Student: How does a minibinder cover a site where greasy methionine and phenylalanine side chains lie beside serines, glutamines and acidic groups? That is the problem posed by this putative pre-16S rRNA nuclease from the Parcubacteria group.

The target sequence is: MKYLGIDYGTKRVGLAVVPEGGTMAFPLYVIVNSSSLVDDIVAICAKERVSTIVIGNSLNNSNEPNPLMKKVIPFADALKDKTGLPIEFMNEAFSSREAMHLQGDNAMNDASAAAIVLQSYLDSIQPDFFESLDDE

The starting binder is: MSPWEEAQELVREMVRTGSLRAVKEQYDEMREEVRRFMPYSDEEADEIAIQVVGYRVLRYLQQ

In silico complex, binder last:
């Protein structure tokens, strides 16, 4: 099972992976949010042999709905249509967004944010398989 | 200093001393994989590893 994590931004999109058999998310790419975005990610999914896509829903530090959802929903629909892969959402509302919101416009920070989104998803569904067995 | 920055400093201490093997192992693996996938410098790979592992430690401590 190989996961691709996506941190959707208006200018750039961060991508991270969990390798097959792995338990940690690693940054993979930061790509431009252009008109070819969906096709670029479809190609990456094929190249990296991705089996599941996880998309983060970024909220600002005020926990207000992110206006990006108007763009994220059709983006996710297009990915599902073109890849046939399951699309999962990670609702990162509060503490996980604090660091990502402070990082600024930096490709390295975008890579960390994507890895954090994917890792948070994994922690939410597989707590027994992480070194931290006390997830409550 | 923010809770995430505090967690990053804790991770740096744990890595330096080896005081919590699980944290050290996650840091080492993250740093190595970042160097494989992206053309990051050693310093950049260190910073990414500290940020990601620090976040995971922060989540653990807030449970």
């Amino acid at each position: 099972m190989k996961y691709l994590g996506i941190d959707y931004g208006t200018k750039r999109v961060g991508l991270a992976v969990v390798p097959e058999g792995g338990t940690m998310a690693f940054p993979l790419y930061v790509i431009v949010n252009s008109s070819s975005l969906v096709d670029d990610i479809v190609a990456i999914c094929a190249k990296e042999r991705v089996s599941t896509i996880v998309i983060g829903n970024s909220l600002n530090n005020s926990n207000e709905p992110n206006p990006l959802m108007k763009k994220v929903i059709p983006f996710a629909d297009a990915l599902k249509d073109k890849t046939g892969l399951p699309i999962e959402f990670m609702n990162e509302a509060f503490s996980s967004r604090e660091a990502m919101h402070l990082q600024g416009d930096n490709a390295m920070n975008d890579a960390s944010a994507a890895a954090i989104v994917l890792q948070s998803y994994l922690d939410s569904i597989q707590p027994d398989f992480f070194e931290s067995l006390d997830d409550e | 200093m923010s809770p995430w920055e505090e967690a990053q400093e804790l991770v740096r201490e744990m890595v330096r001393t080896g005081s919590l093997r699980a944290v050290k192992e996650q840091y080492d693996e993250m740093r190595e994989e970042v160097r494989r996938f992206m053309p990051y410098s050693d310093e950049e790979a260190d910073e990414i590893a500290i940020q990601v592992v620090g976040y995971r430690v922060l989540r653990y401590l807030q449970q």

Tutor: It has to bury nonpolar surface without stranding polar groups. Every structure and outcome here is a prediction, with no measured affinity behind it. Each variant is built on and compared with the best design so far, the reference.

Student: What happens with binder Arg56 to Asn in helix 3, plus Gln63 to Tyr at the terminus?

Tutor: The modelled interface deteriorates. Arg56 pairs with target Asp123 and touches target Gln119 and Phe130, while Gln63 has no regular partner. The variant cannot be placed reliably, so blaming a lost salt bridge is only an inference.

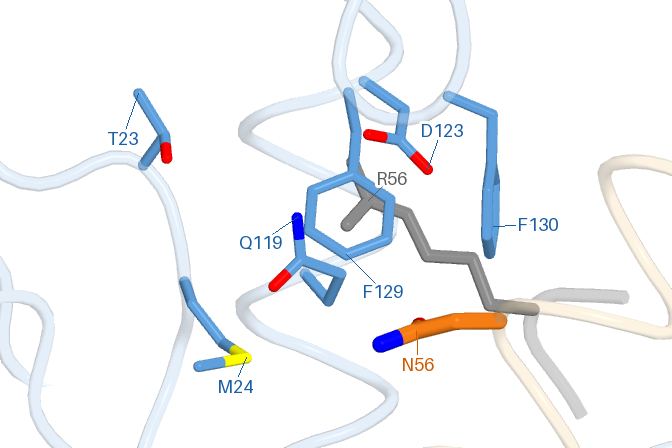
Arg56 to Asn near target Gln119, Asp123 and Phe130, with the old side chain gray, the new one orange and target residues blue. Each close-up shows one of several predicted models, with close polar atoms joined by dashes; the text counts only contacts that most of the models share.

Student: And Glu29 to Asp in helix 2, with Ile48 to Met in helix 3?

Tutor: The modelled interface is about the same, so the reference stays. The shorter Asp29 only grazes target Phe26, where glutamate rests fully. Met48, still nonpolar, keeps isoleucine's contacts with target Pro27 and Met108.

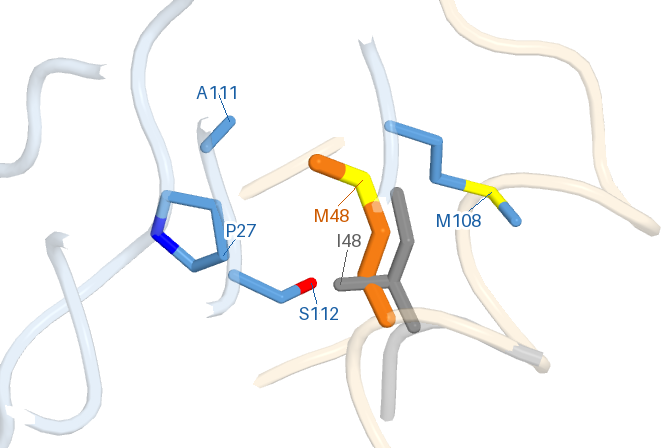
Ile48 to Met beside target Pro27 and Met108.

Student: What about Glu44 to Met and Ile48 to Gln, both in helix 3?

Tutor: The modelled interface deteriorates, and no dependable arrangement emerges. Both original residues touch target Met108. A polar amide at 48 may suit that greasy patch poorly, though Met44 could share the blame.

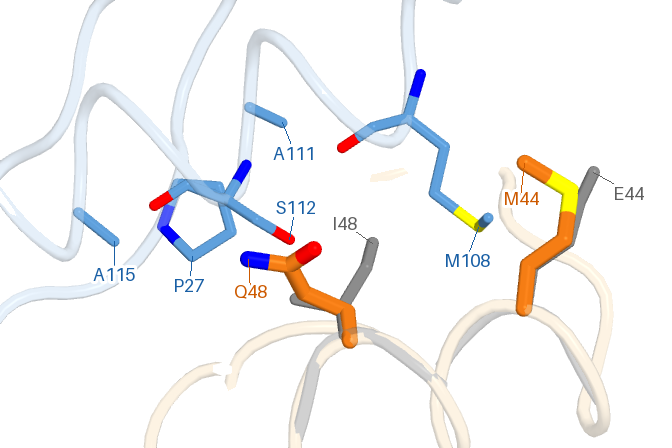
Ile48 to Gln and Glu44 to Met, overlaid on the reference pose near target Pro27 and Met108.

Student: How about Phe37 to His in helix 2, with Tyr40 to Phe in the following loop?

Tutor: The modelled interface improves, and this becomes the reference. His37 lets go of target Leu28, but Phe40 reaches target Ala107 and Ala111 as well as Met108. Shedding the hydroxyl plausibly lets the ring settle into this nonpolar patch.

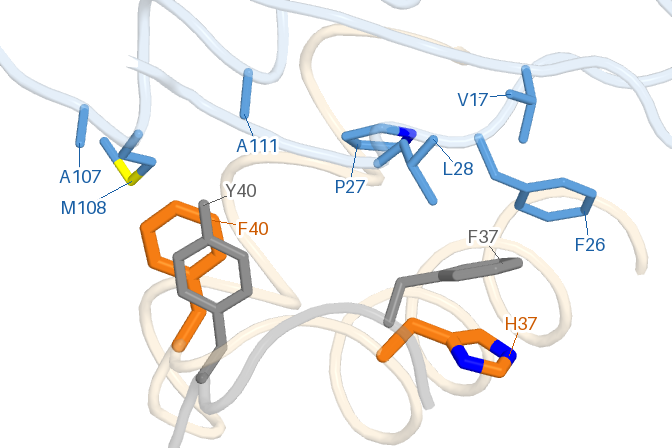
Tyr40 to Phe and Phe37 to His, with target Leu28, Ala107, Met108 and Ala111.

Student: What do Trp4 to Phe in helix 1 and Met30 to Arg in helix 2 do?

Tutor: They make the modelled interface deteriorate. Phe4 still meets target Ala99 and Met100. Arg30 hydrogen-bonds to the target's Gln119 and Ala25 backbone, but binder positions 29 and 30 both lose target Phe26. The new bonds may not repay the lost packing.

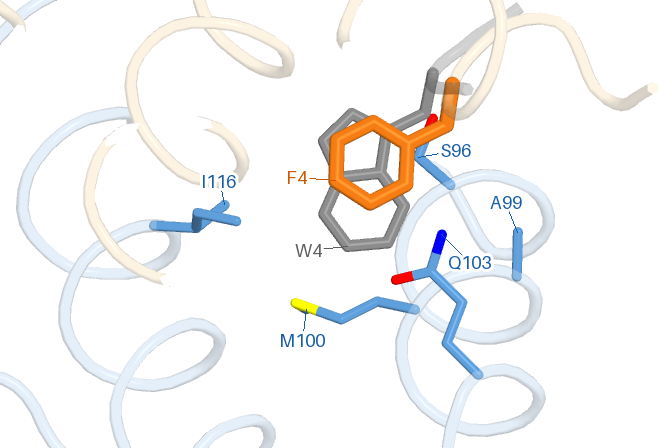
Trp4 to Phe against target Ala99 and Met100.

Student: And Glu29 to Phe with Arg56 to Thr?

Tutor: Again the modelled interface deteriorates. Phe29 simply keeps target Phe26. Short, neutral Thr56 gives up the salt bridges arginine makes here with target Asp123 and Asp128, which seems the likelier cost.

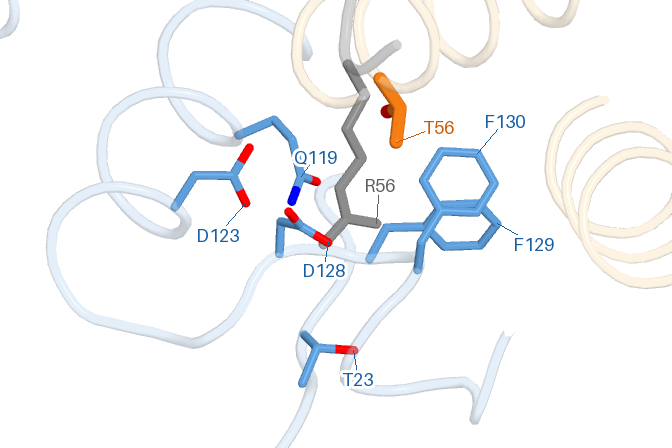
Arg56 to Thr near target Asp123, Asp128 and Phe129.

Student: What follows from Met30 to Thr, with Tyr55 to Ala in helix 3?

Tutor: The modelled interface improves, and both replacements carry forward. Thr30 only skims target Phe26, and Ala55 keeps target Ile116 while losing tyrosine's contact with target Ser96 and hydrogen bond to Ser120. However, binder Arg59 now pairs with target Asp123, binder Gln26 bonds to target Gln119, and binder Ala22 meets target Phe129. Less bulk may let the helices seat better.

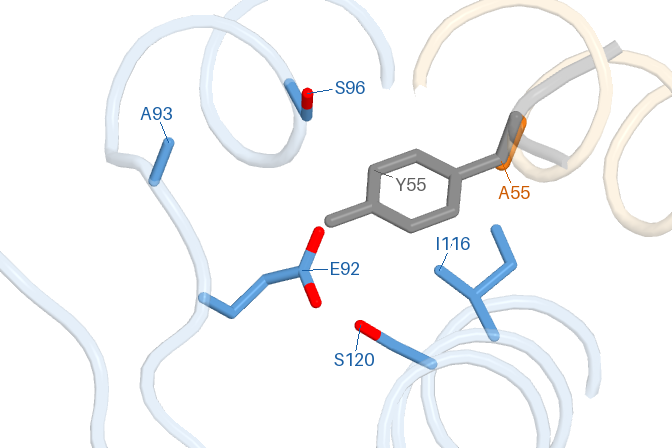
Tyr55 to Ala among target Ser96, Ile116 and Ser120.

Student: How do Met38 to Ala in the loop and Arg59 to Asn in helix 3 fare?

Tutor: The modelled interface deteriorates sharply. Met38 lies across target Pro27, Leu28, Tyr29 and Ala111, and Arg59 pairs with target Asp123. Neither shorter residue holds a lasting contact, so nonpolar packing and a charge pair vanish together.

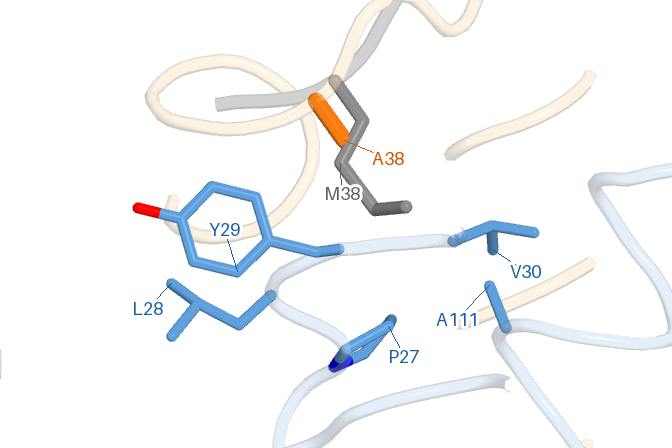
Met38 to Ala beside target Pro27, Leu28 and Tyr29.

Student: What about Glu25 to Trp and Glu33 to Phe, along helix 2?

Tutor: Here the modelled interface improves, giving a new reference. Trp25 covers target Met24, which glutamate hardly reaches, and Phe33 contacts target Leu28 in addition to Phe26. Rings probably suit this greasy stretch better than carboxylates do. Binder Gln8 also gains a hydrogen bond to target Gln103, though binder Gln26 loses its bond.

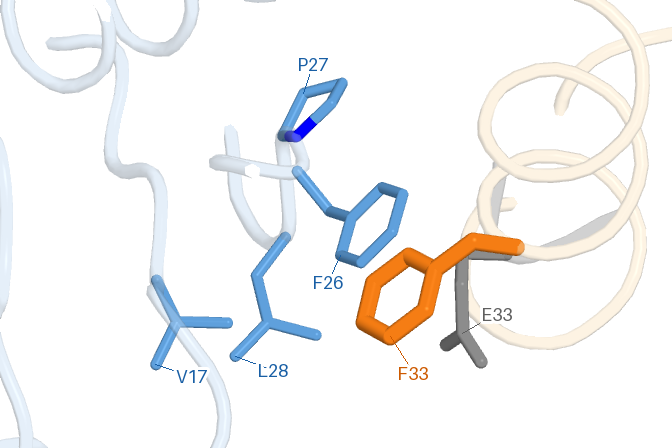
Glu33 to Phe near target Phe26 and Leu28.

Student: And Val52 to Leu in helix 3, with Arg56 to Ile?

Tutor: The modelled interface deteriorates greatly. Leu52 keeps target Ala115 and trades target Ser112 for Ile116. Ile56 retains some packing but cannot pair with target Asp123. Binder Trp4 and Gln8 also lose their bonds to target Gln103, suggesting a wider shift.

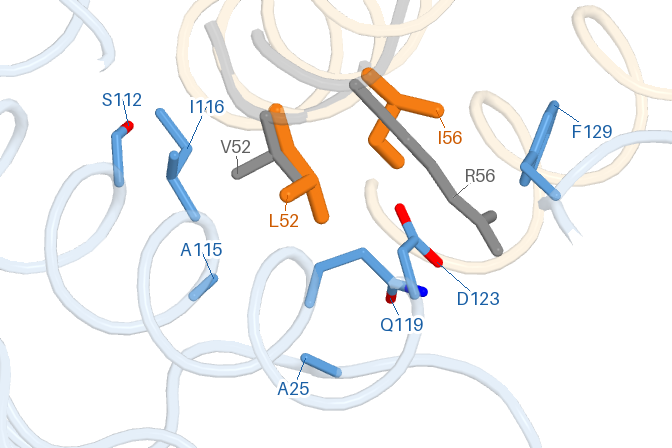
Arg56 to Ile and Val52 to Leu, with target Ala115, Ile116 and Asp123.

Student: What of Gln51 to Phe and Val57 to Lys, also in helix 3?

Tutor: That brings another large deterioration in the modelled interface. Gln51 hydrogen-bonds to target Gln103, Asn109 and Ser112, which a phenyl ring cannot do. Lys57 forfeits valine's contact with target Phe130 and only brushes target Asp134. Both replacements appear to mismatch their surroundings.

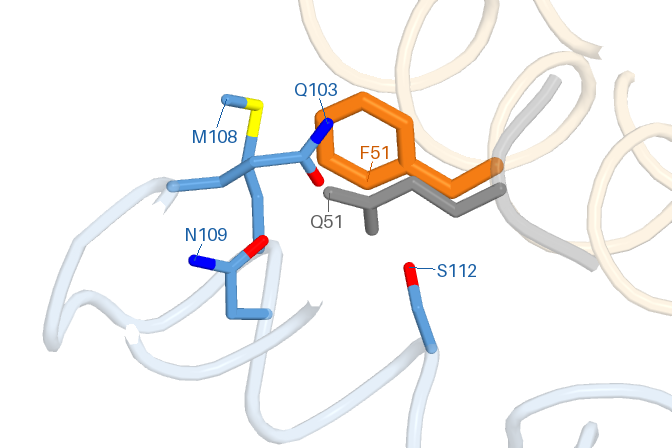
Gln51 to Phe among target Gln103, Asn109 and Ser112.

Student: Suppose the variant has Leu20 to Asn in the first loop, Thr30 to Val, and Glu47 to Tyr in helix 3?

Tutor: The modelled interface improves, and all three enter the reference. Asn20 exchanges leucine's contact with target Glu136 for a hydrogen bond to the target's Ser132 backbone. Val30 stays on target Phe26. Tyr47 lies against target Met108, which glutamate scarcely meets, and bonds to target Asn109. Binder Met14 and Tyr60 also gain target Leu133, so the credit cannot be divided.

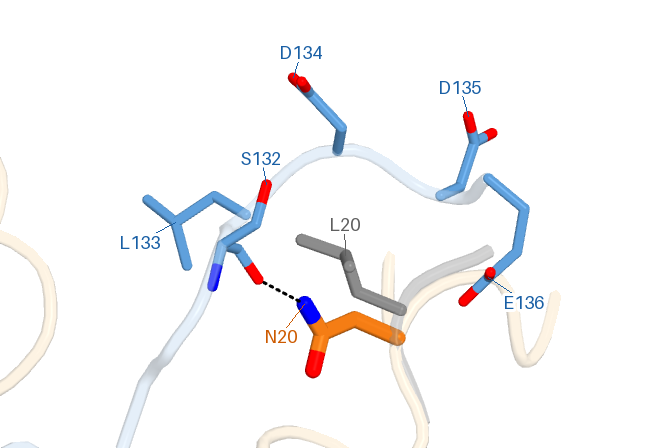
Leu20 to Asn near target Ser132, Leu133 and Glu136.

Student: What happens with Val52 to Gln and Arg59 to Asp?

Tutor: The modelled interface deteriorates. Gln52 leaves target Ser112 and bonds to the target's Ala25 backbone, while Asp59 bonds to target Ser120. But Arg59's salt bridge is gone, and an acid near target Asp123 may be repelled.

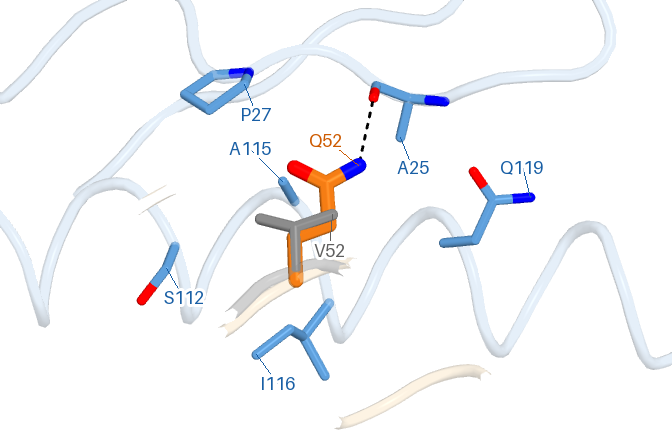
Val52 to Gln beside target Ala25, Ala115 and Ile116.

Student: And Glu29 to Asn, with Tyr60 to Asn in helix 3?

Tutor: The modelled interface holds roughly level, and the reference stands. Asn29 keeps target Met24 and Phe26, while Asn60 keeps target Phe130 but loses Leu133. A new bond from binder Arg59 to target Ser120 may help offset the losses.

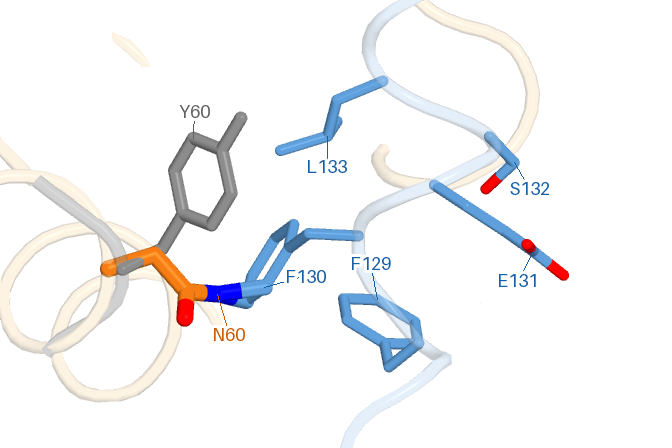
Tyr60 to Asn near target Phe130 and Leu133.

Student: How about Trp4 to Tyr with Arg56 to Gln?

Tutor: With those, the modelled interface deteriorates. The smaller Tyr4 misses target Ile116 and tryptophan's hydrogen bond to target Gln103. Gln56 holds only target Gln119, losing the Asp123 salt bridge and target Phe129 and Phe130. Either replacement could be responsible.

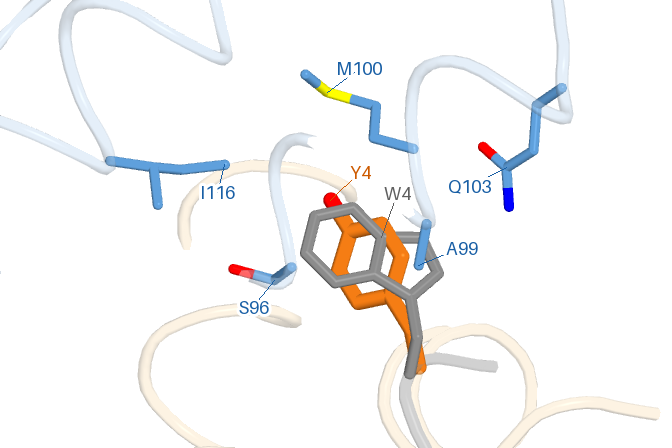
Trp4 to Tyr with target Met100, Gln103 and Ile116.

Student: What do Arg56 to Tyr and Tyr60 to Trp give?

Tutor: The modelled interface deteriorates severely. Tyr56 finds the target's Met24 and Ala25 backbone but offers target Asp123 no charge. Trp60 loses target Phe130 and Leu133, and binder Met14, Asn20 and Val57 also release that target loop. Perhaps the added bulk displaces it.

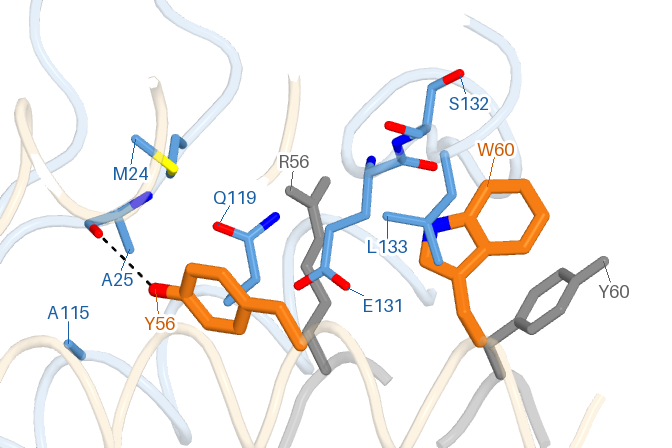
Arg56 to Tyr and Tyr60 to Trp, with target Met24, Ala25, Gln119 and Leu133.

Student: And Phe40 to Val with Ile48 to Leu?

Tutor: The modelled interface deteriorates. Leu48 keeps target Met108 and adds Ser112, but Val40 seems too short to reach target Ala107 and Met108 as the ring does.

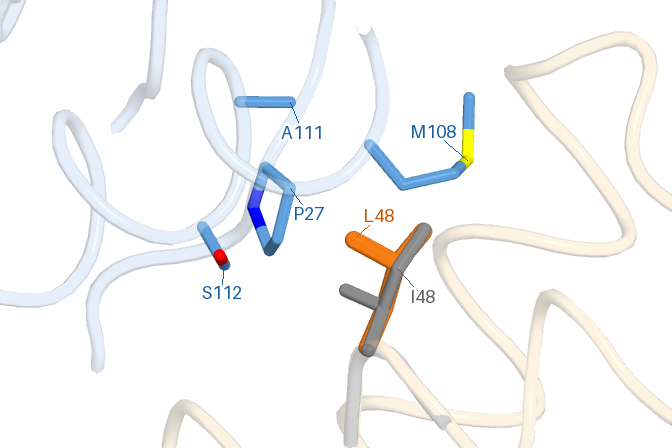
Ile48 to Leu beside target Met108 and Ser112.

Student: What about Tyr47 to Ala and Val57 to Ala?

Tutor: Together they make the modelled interface deteriorate. Ala47 still touches target Met108 but has no hydroxyl for target Asn109, and Ala57 retains little of valine's contact with target Phe130. Trimming here probably just removes useful contacts.

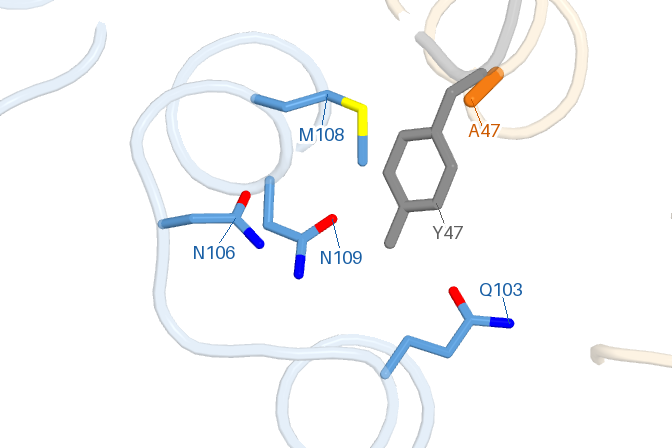
Tyr47 to Ala near target Met108 and Asn109.

Student: Which design ranks best overall?

Tutor: The reference carrying Asn20, Trp25, Val30, Phe33, His37, Phe40, Tyr47 and Ala55. Its modelled interface improves greatly on the start and is predicted with confidence.

Its sequence is: MSPWEEAQELVREMVRTGSNRAVKWQYDEVREFVRRHMPFSDEEADYIAIQVVGARVLRYLQQ

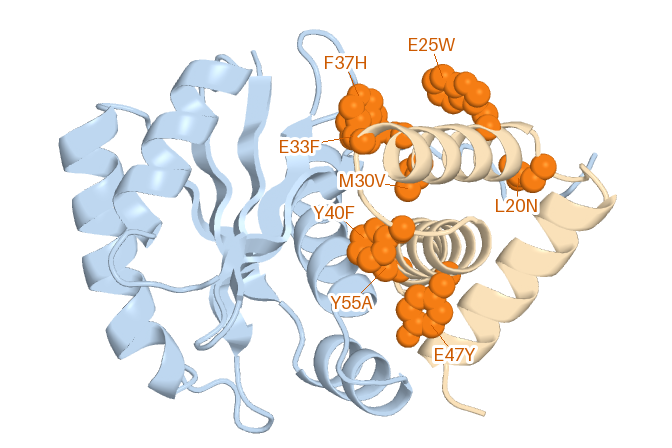
The whole final complex, with the target pale blue, the binder pale orange and side chains that differ from the start as orange spheres.

Student: So what does this target want from a binder?

Tutor: Replacements always come in groups here, so individual roles are inferences. The predictions favor arginines at binder positions 56 and 59, facing target Asp123; every variant that replaces either fares worse. They also favor binder Gln51 among target Gln103, Asn109 and Ser112, with binder Trp4 and Tyr47 combining packing and hydrogen bonds.

On the greasy surfaces, they favor binder Trp25, Phe33 and Met38 along target Met24 to Tyr29, binder Phe40 on target Met108, and binder Val57 on target Phe130. Compact residues seem best at binder positions 30, 52 and 55, while position 29 looks tolerant. The predictions argue against removing the charge pairs, shortening the loop's nonpolar side chains, putting a ring in place of the glutamine at 51, or crowding the compact positions, even when that adds a hydrogen bond.